The target is the FCP1 homology domain of RNA polymerase II subunit A C-terminal domain phosphatase from Schizosaccharomyces pombe.

Target sequence: RQEKRLSLIVDLDQTIIHATVDPTVGEWMSDPGNVNYDVLRDVRSFNLQEGPSGYTSCYYIKFRPGLAQFLQKISELYELHIYTMGTKAYAKEVAKIIDPTGKLFQDRVLSRDDSGSLAQKSLRRLFPCDTSMVVVIDDRGDVWDWNPNLIKVVPYEFFVGIGDINSNFLAKSTPLPEQEQL

Starting minibinder sequence: SDKIPKRFEKSEILHKFRDAAVEILKFFNPDEIKGTEEDMQYLLNAVERNLRQLIGGLAIMGDDYFKNITKEQKEELVEYVKKYVRKRLLEN

This is the structural model for those sequences.
């Protein structure tokens, strides 16, 4: 008899983190007089070269409040997996930030480049024989075709008015939500 | 019933599933926990769907605690887990 383990599949964007590439965040983080200076103190960043053009973007990452404690607790109960529609490079940079020792997720990171799908997620690549011991956490139900393994979560939003920039004036002045502890 | 049904008392997988459901919902859904009864039922229904998948899979695999589970035993377990999760969510 093989050892049976529960597995938790975790989406990244708007599930456990919120990300933006808007350089306004960097401007606010460097200005102690900005209304958002204090709430941005725990924002993490990395540069990533995007696409064949070689253009580099700076990514700013805010964790859903309480993430580190949640990951530590849940790792005692479930084997953790990342499954993201993001690229492998992006997923690796985020994993370094949320799991700096690499002990929680290890090599269990599935990206768009690994899955081969641009629009849909499927458990078959990770669990070809049996999915009954798998729980999936994702803010999007449609990419799973509302698979019964899914616990759909409320999308996490922190960079309000920035990620969908239609007005630089409003985005540059808008107070961001305060960090909440769970 | 407030107590885990006797058949499942020593199932490590069930205890882990139950406790993880509490941690997941507390982390991702704090507003719904404090919300309406409809919000709470939405959360508990999600747990129930996952639990029914787990029960079925364990029974097919021949797990010692779940093999030959009757419909009545399954429904009792589902109700227990929903009550346990609800109680734990409301304690905070």

All structures and effects on binding described here were computed rather than measured, and may be mistaken.

## Step 1: I60R

The binder mutation I60R was predicted to leave binding about the same. Ile60, in helix 3, had no lasting contact with the target, and the longer arginine only grazed target Ser132. The starting design was kept.

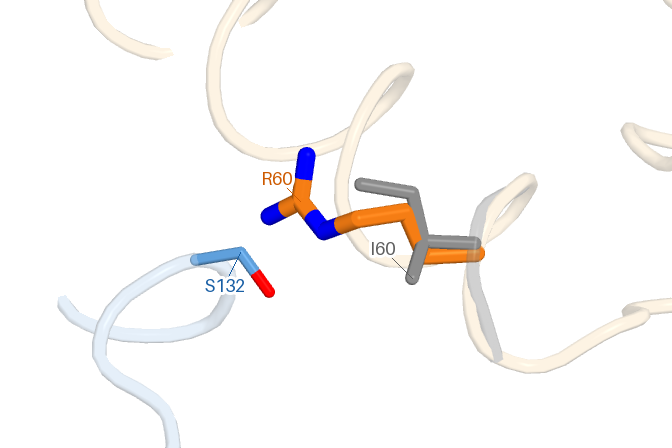
I60R beside target Ser132, with the old side chain in gray, the new one in orange and the target in blue. Each close-up shows one of several predicted models, with close polar atoms joined by dashes; only those that persist from model to model count as bonds in the text.

## Step 2: K16I, E32D, N50H

Together, K16I, E32D and N50H were predicted to be tolerated, without benefit. In binder helix 1, Ile16 kept the lysine's contact with target Leu77 and added Leu6. In helix 2, Asp32 gave up a faint contact with target Val154. In helix 3, His50 lay against target Val135 and Ile151, as the asparagine had, and hydrogen-bonded to the Asn149 backbone. Nonpolar contacts lost by binder Ile24 and Leu54 may have offset these gains. None of the mutations was retained.

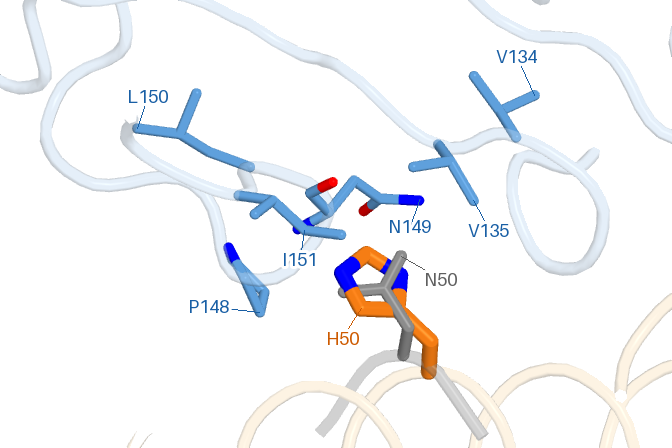
N50H with target Val135, Asn149 and Ile151.

## Step 3: F17Y, A20E, F27W

With F17Y, A20E and F27W, all in helix 1, predicted affinity fell sharply. Beforehand, binder Phe17 had skimmed target Leu6, Tyr78 and Val135, binder Ala20 had rested on target Leu77 and Tyr78, and binder Phe27 had met target Arg64, Gly66, Leu67, Phe70 and Leu182. The variant could not be placed reliably on the target and was discarded. A charged glutamate might fit poorly in the alanine's largely nonpolar setting, but no single mutation can be blamed.

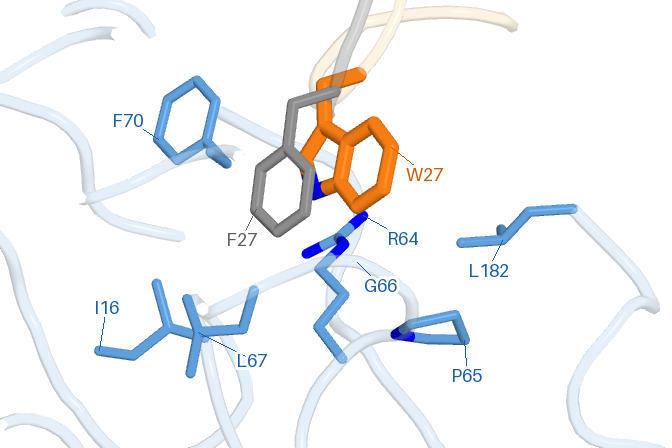
F27W with target Arg64, Gly66, Leu67 and Phe70.

## Step 4: I24M, N29V, L58F

The variant carrying I24M, N29V and L58F was predicted to bind far worse and was dropped. Binder Met24 kept the isoleucine's partners, target Phe70, Ile74 and Ile137, and also reached Leu8, Tyr78 and Val135. Binder Val29 lost a slight contact with target Val154. Binder Phe58 pressed on target Lys4 and Met133, where leucine had only brushed Met133.

Meanwhile, binder Ile13 came away from target Leu6 and Met133, and binder Asn50 from target Val135. The new side chains may have disturbed how the helices sat, so extra contacts at a mutated position need not mean a better overall fit.

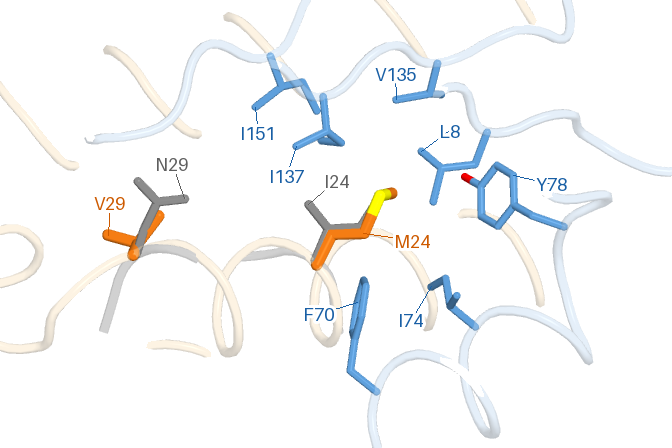
I24M and N29V with target Leu8, Phe70, Ile74 and Ile137.

## Step 5: F27R

On its own, F27R was predicted to diminish binding. The arginine stayed against target Gly66, Phe70 and Leu182 and hydrogen-bonded to the Pro65 backbone, but lost the ring's contacts with Arg64 and Leu67. A flexible, charged side chain probably covered this patch less well than a flat, nonpolar ring. The binder kept Phe27.

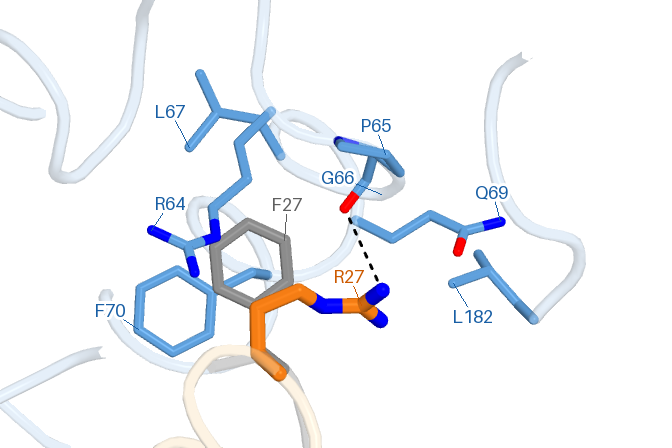
F27R among target Arg64, Pro65, Gly66, Leu67 and Phe70.

## Step 6: N50Y

The modelled interaction got stronger with N50Y. Binder Asn50 had touched target Val135 and Ile151, whereas the tyrosine lay along Asn149, Leu150 and Ile151 and hydrogen-bonded to the Leu150 backbone. Its broad ring and polar tip plausibly suited a surface that offers both nonpolar side chains and exposed backbone. Binder Asp19 and Glu23 also settled against target Leu77 and Lys73, respectively. This became the best design so far.

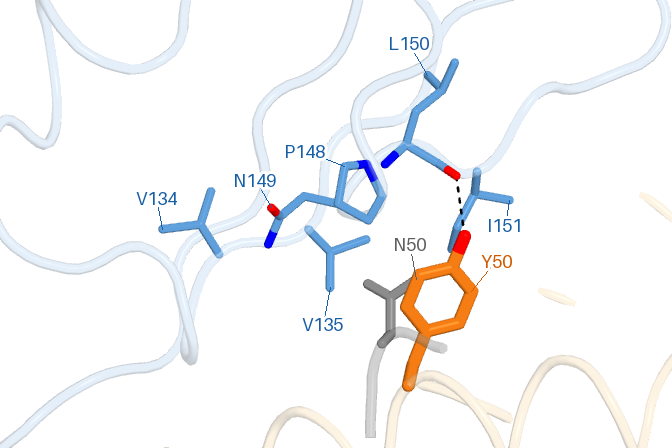
N50Y next to target Val135, Asn149, Leu150 and Ile151.

## Step 7: F27Q

F27Q was predicted to be severely damaging. Binder Phe27 had covered target Arg64, Gly66, Leu67 and Phe70. With glutamine, the binder adopted a different pose, in which Gln27 hydrogen-bonded to the backbone of target Glu3 and Lys4. Taken with F27R, this suggested that the ring helped anchor helix 1 in a way polar side chains could not. The mutation was rejected.

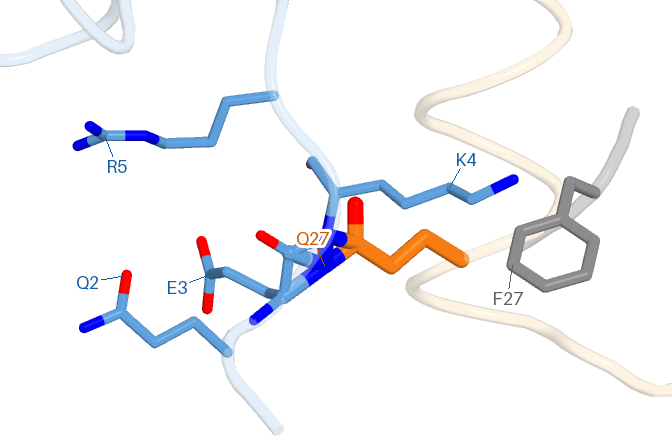
F27Q near target Glu3 and Lys4, with the old binder laid onto the new pose.

## Step 8: D64P

Predicted affinity hardly moved with D64P. Neither aspartate nor proline at this binder loop position made a steady contact with the target, which may be why removing a charge and stiffening the backbone mattered little. The binder retained Asp64.

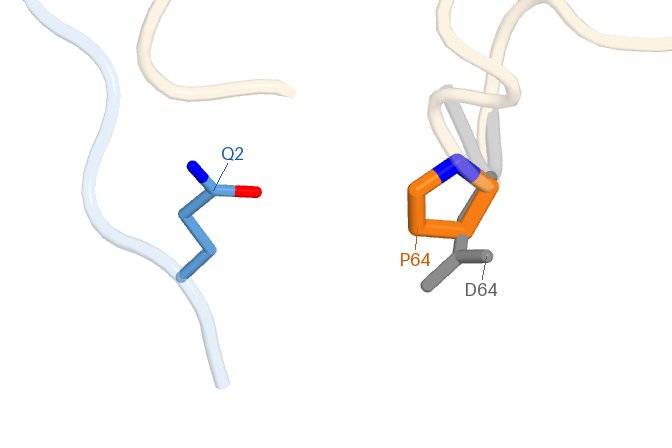
D64P shown with target Gln2.

## Step 9: F28Q

F28Q made the modelled interaction much weaker. Binder Phe28, in helix 1, had nestled among target Thr15, Ile16, Arg64, Phe70, Ile137 and Val153. The glutamine rested only on Val153, with a hydrogen bond from its backbone to Arg64, and binder Ile24 also lost target Ile137. A polar amide was probably a poor filling for this mostly hydrophobic pocket, and the phenylalanine stayed.

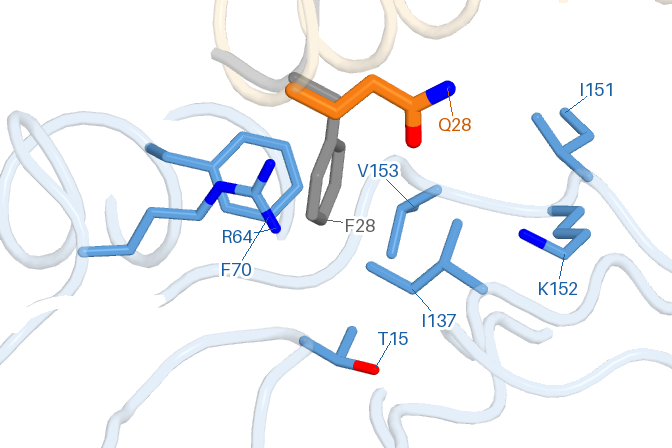
F28Q with target Thr15, Arg64, Phe70, Ile137 and Val153.

## Step 10: I13N, F28L, Y50V

The combination of I13N, F28L and Y50V was predicted to bind about as well as the best design so far. Binder Asn13 only skimmed target Leu6 and Met133, where isoleucine had sat firmly. Binder Leu28 kept target Arg64, Ile137 and Val153 but lost Thr15, Ile16 and Phe70. Binder Val50 touched target Val135 and Asn149, without the tyrosine's hydrogen bond.

The thinner contacts do not readily explain the unchanged outcome, although a new salt bridge from binder Lys34 to target Glu180 may have helped. Leucine, unlike glutamine, at least kept position 28 nonpolar. The set was not carried forward.

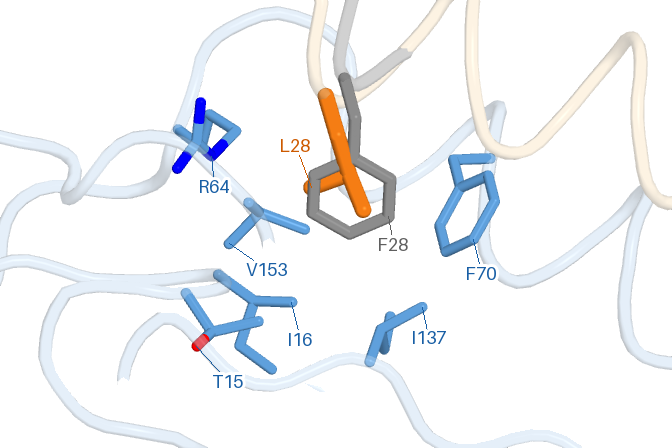
F28L amid target Ile16, Arg64, Phe70, Ile137 and Val153.

## Step 11: K10T

K10T had no appreciable effect on predicted binding and was not kept. This binder loop position did not engage the target steadily as either lysine or threonine. Elsewhere, target Glu180 gained a salt bridge with binder Lys34 but also came near binder Asp31, so attraction and repulsion may have cancelled.

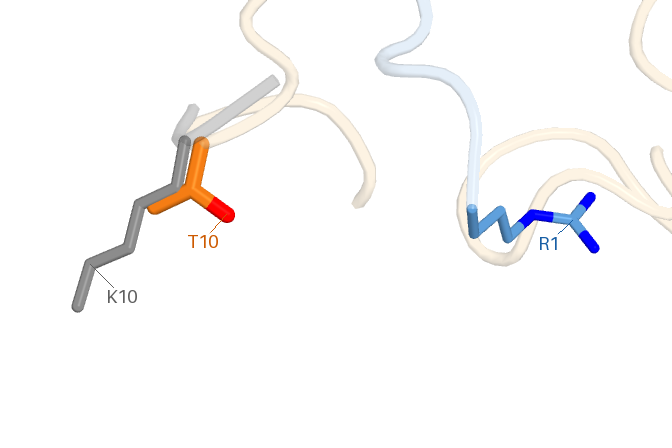
K10T shown with target Arg1.

## Step 12: A20G, A21M, Y50N

Made together, A20G, A21M and Y50N were predicted to boost binding. Binder Ala21 had made no steady contact, but methionine reached the hydrophobic strand residues Val135 and Ile151 of the target. Binder Gly20 touched target Leu77 and Tyr78 more lightly than alanine had. The restored binder Asn50 met only target Asn149, giving up Leu150 and Ile151.

Along helix 1, Phe17 gained contact with target Leu6 and a hydrogen bond from its backbone to target Tyr78, while binder Ile24 reached target Leu8. Perhaps glycine let the helix settle closer while methionine covered nonpolar surface, though neither was tested alone. With all three mutations, this became the best design so far.

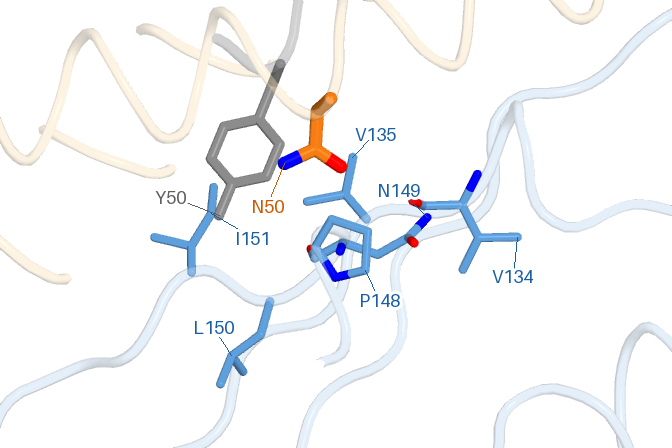
Y50N next to target Asn149, Leu150 and Ile151.

## Step 13: K16N

K16N was predicted to be tolerated, with no gain. Asparagine leaned on target Leu77 just as lysine had, suggesting that this contact needed neither a long side chain nor a positive charge. The binder kept Lys16.

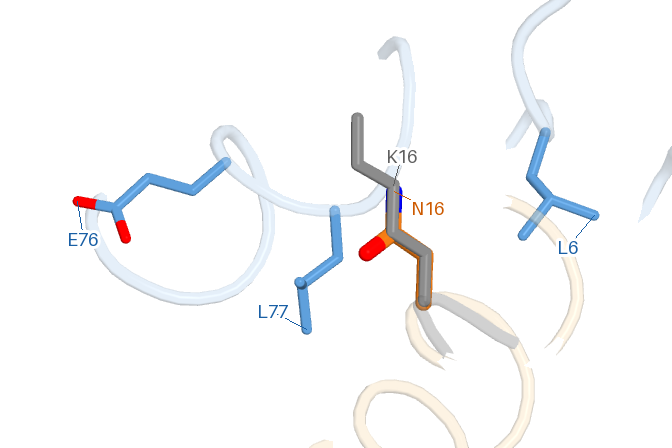
K16N beside target Leu6, Glu76 and Leu77.

## Step 14: F28W, R49I, N50M

After F28W, R49I and N50M, the modelled interaction was about as strong as before. Binder Trp28 met the same pocket residues as phenylalanine. Binder Ile49 lost the arginine's hydrogen bonds to the backbone of target Pro148 and Leu150. Binder Met50 added target Val135 and Ile151, but binder Met21 lost those same partners, so one methionine seemed merely to take over from the other. The mutations were set aside.

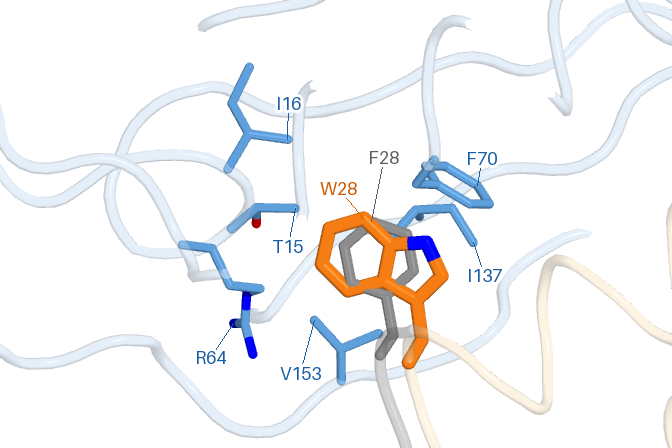
F28W among target Thr15, Ile16, Arg64, Phe70, Ile137 and Val153.

## Step 15: K16I, N29Y, M61E

Combining K16I, N29Y and M61E left predicted affinity essentially level. Binder Ile16 again added target Leu6. In the loop after helix 1, Tyr29 firmed up the asparagine's light contacts with target Ile151 and Val153 and hydrogen-bonded to the Lys152 backbone. Binder Glu61 exchanged the methionine's snug fit against target Lys4 and Met133 for a salt bridge with Lys4, close to the like charge of target Asp130. Gains and costs may have balanced, and none of the three was adopted.

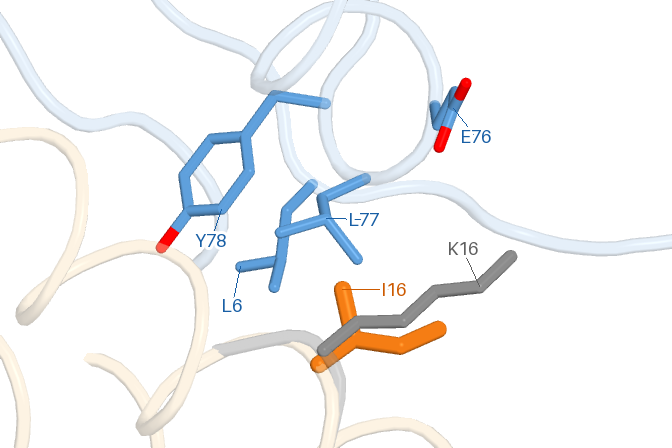
K16I with target Leu6, Leu77 and Tyr78.

## Step 16: N50L

Predicted affinity rose slightly with N50L. Binder Asn50 had touched only target Asn149, while leucine also reached Val135 and Ile151, and binder Met21 kept its hold on both. Fuller cover of this hydrophobic patch probably helped, perhaps tempered by the loss of a hydrogen bond between binder Gln53 and target Asn149. The variant became the best design so far.

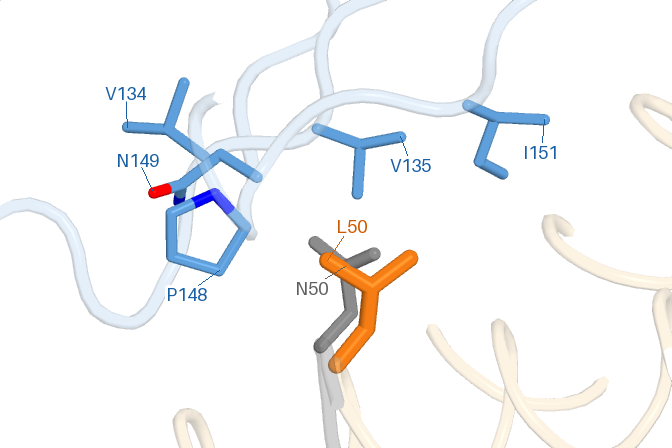
N50L against target Val135, Asn149 and Ile151.

## Step 17: M61K

M61K was predicted to bind neither better nor worse. Binder Met61, in helix 3, had lain against target Lys4 and Met133, whereas lysine formed a salt bridge with target Asp130. The ion pair was apparently worth about as much as the contacts it replaced, and the methionine was kept.

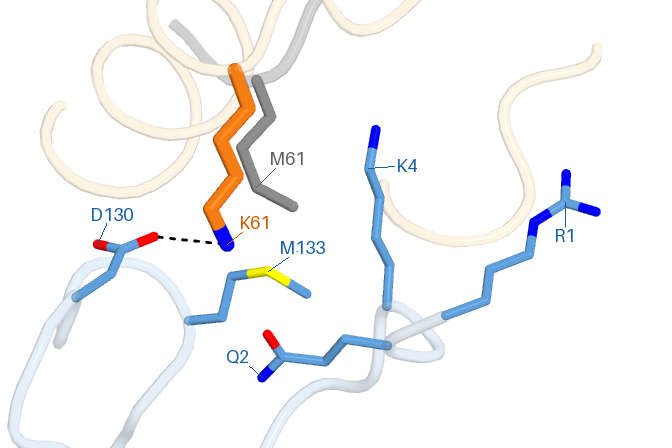
M61K with target Lys4, Asp130 and Met133.

## The resulting design

The best design overall came from step 16. It differed from the start by A20G, A21M and N50L and was predicted to bind far better.

Final sequence: SDKIPKRFEKSEILHKFRDGMVEILKFFNPDEIKGTEEDMQYLLNAVERLLRQLIGGLAIMGDDYFKNITKEQKEELVEYVKKYVRKRLLEN

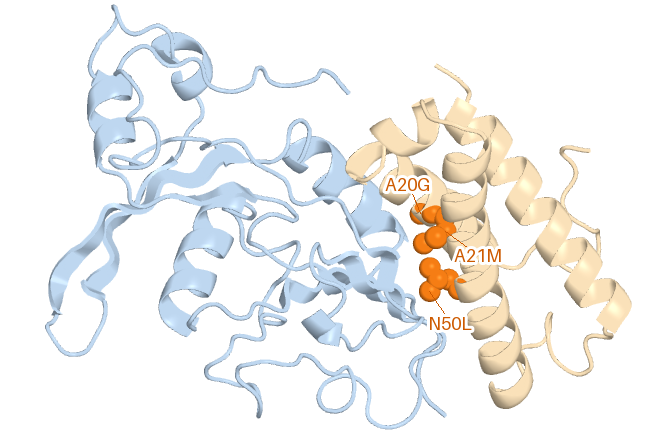
The whole final complex, with the target in pale blue, the binder in pale orange and the side chains that differ from the start as orange spheres.

## What this target wants from a binder

The predictions favored a hydrophobic face on binder helix 1, with Phe27 over target Gly66, Leu67 and Phe70, Phe28 in the pocket lined by target Ile16, Phe70, Ile137 and Val153, and Ile24 alongside. Position 28 accepted leucine or tryptophan in combination with other mutations, whereas no variant that replaced Phe27 held up.

They also favored covering target Val135 and Ile151 with binder Met21, which came paired with the small Gly20, and with Leu50. Tyrosine at 50 was likewise preferred to asparagine when position 21 was alanine. Binder Ile13, Leu54 and Met61 surrounded target Met133, and binder Arg49 hydrogen-bonded to target backbone, though changes at 13, 49 and 61 were tolerated.

The predictions argued most clearly against polar side chains at binder positions 27 and 28, even where new hydrogen bonds formed. They also disfavored the combined mutations at 17, 20 and 27 and at 24, 29 and 58, both of which added bulk at the interface. Altering charge at binder positions 10, 16, 60, 61 or 64 brought no predicted gain.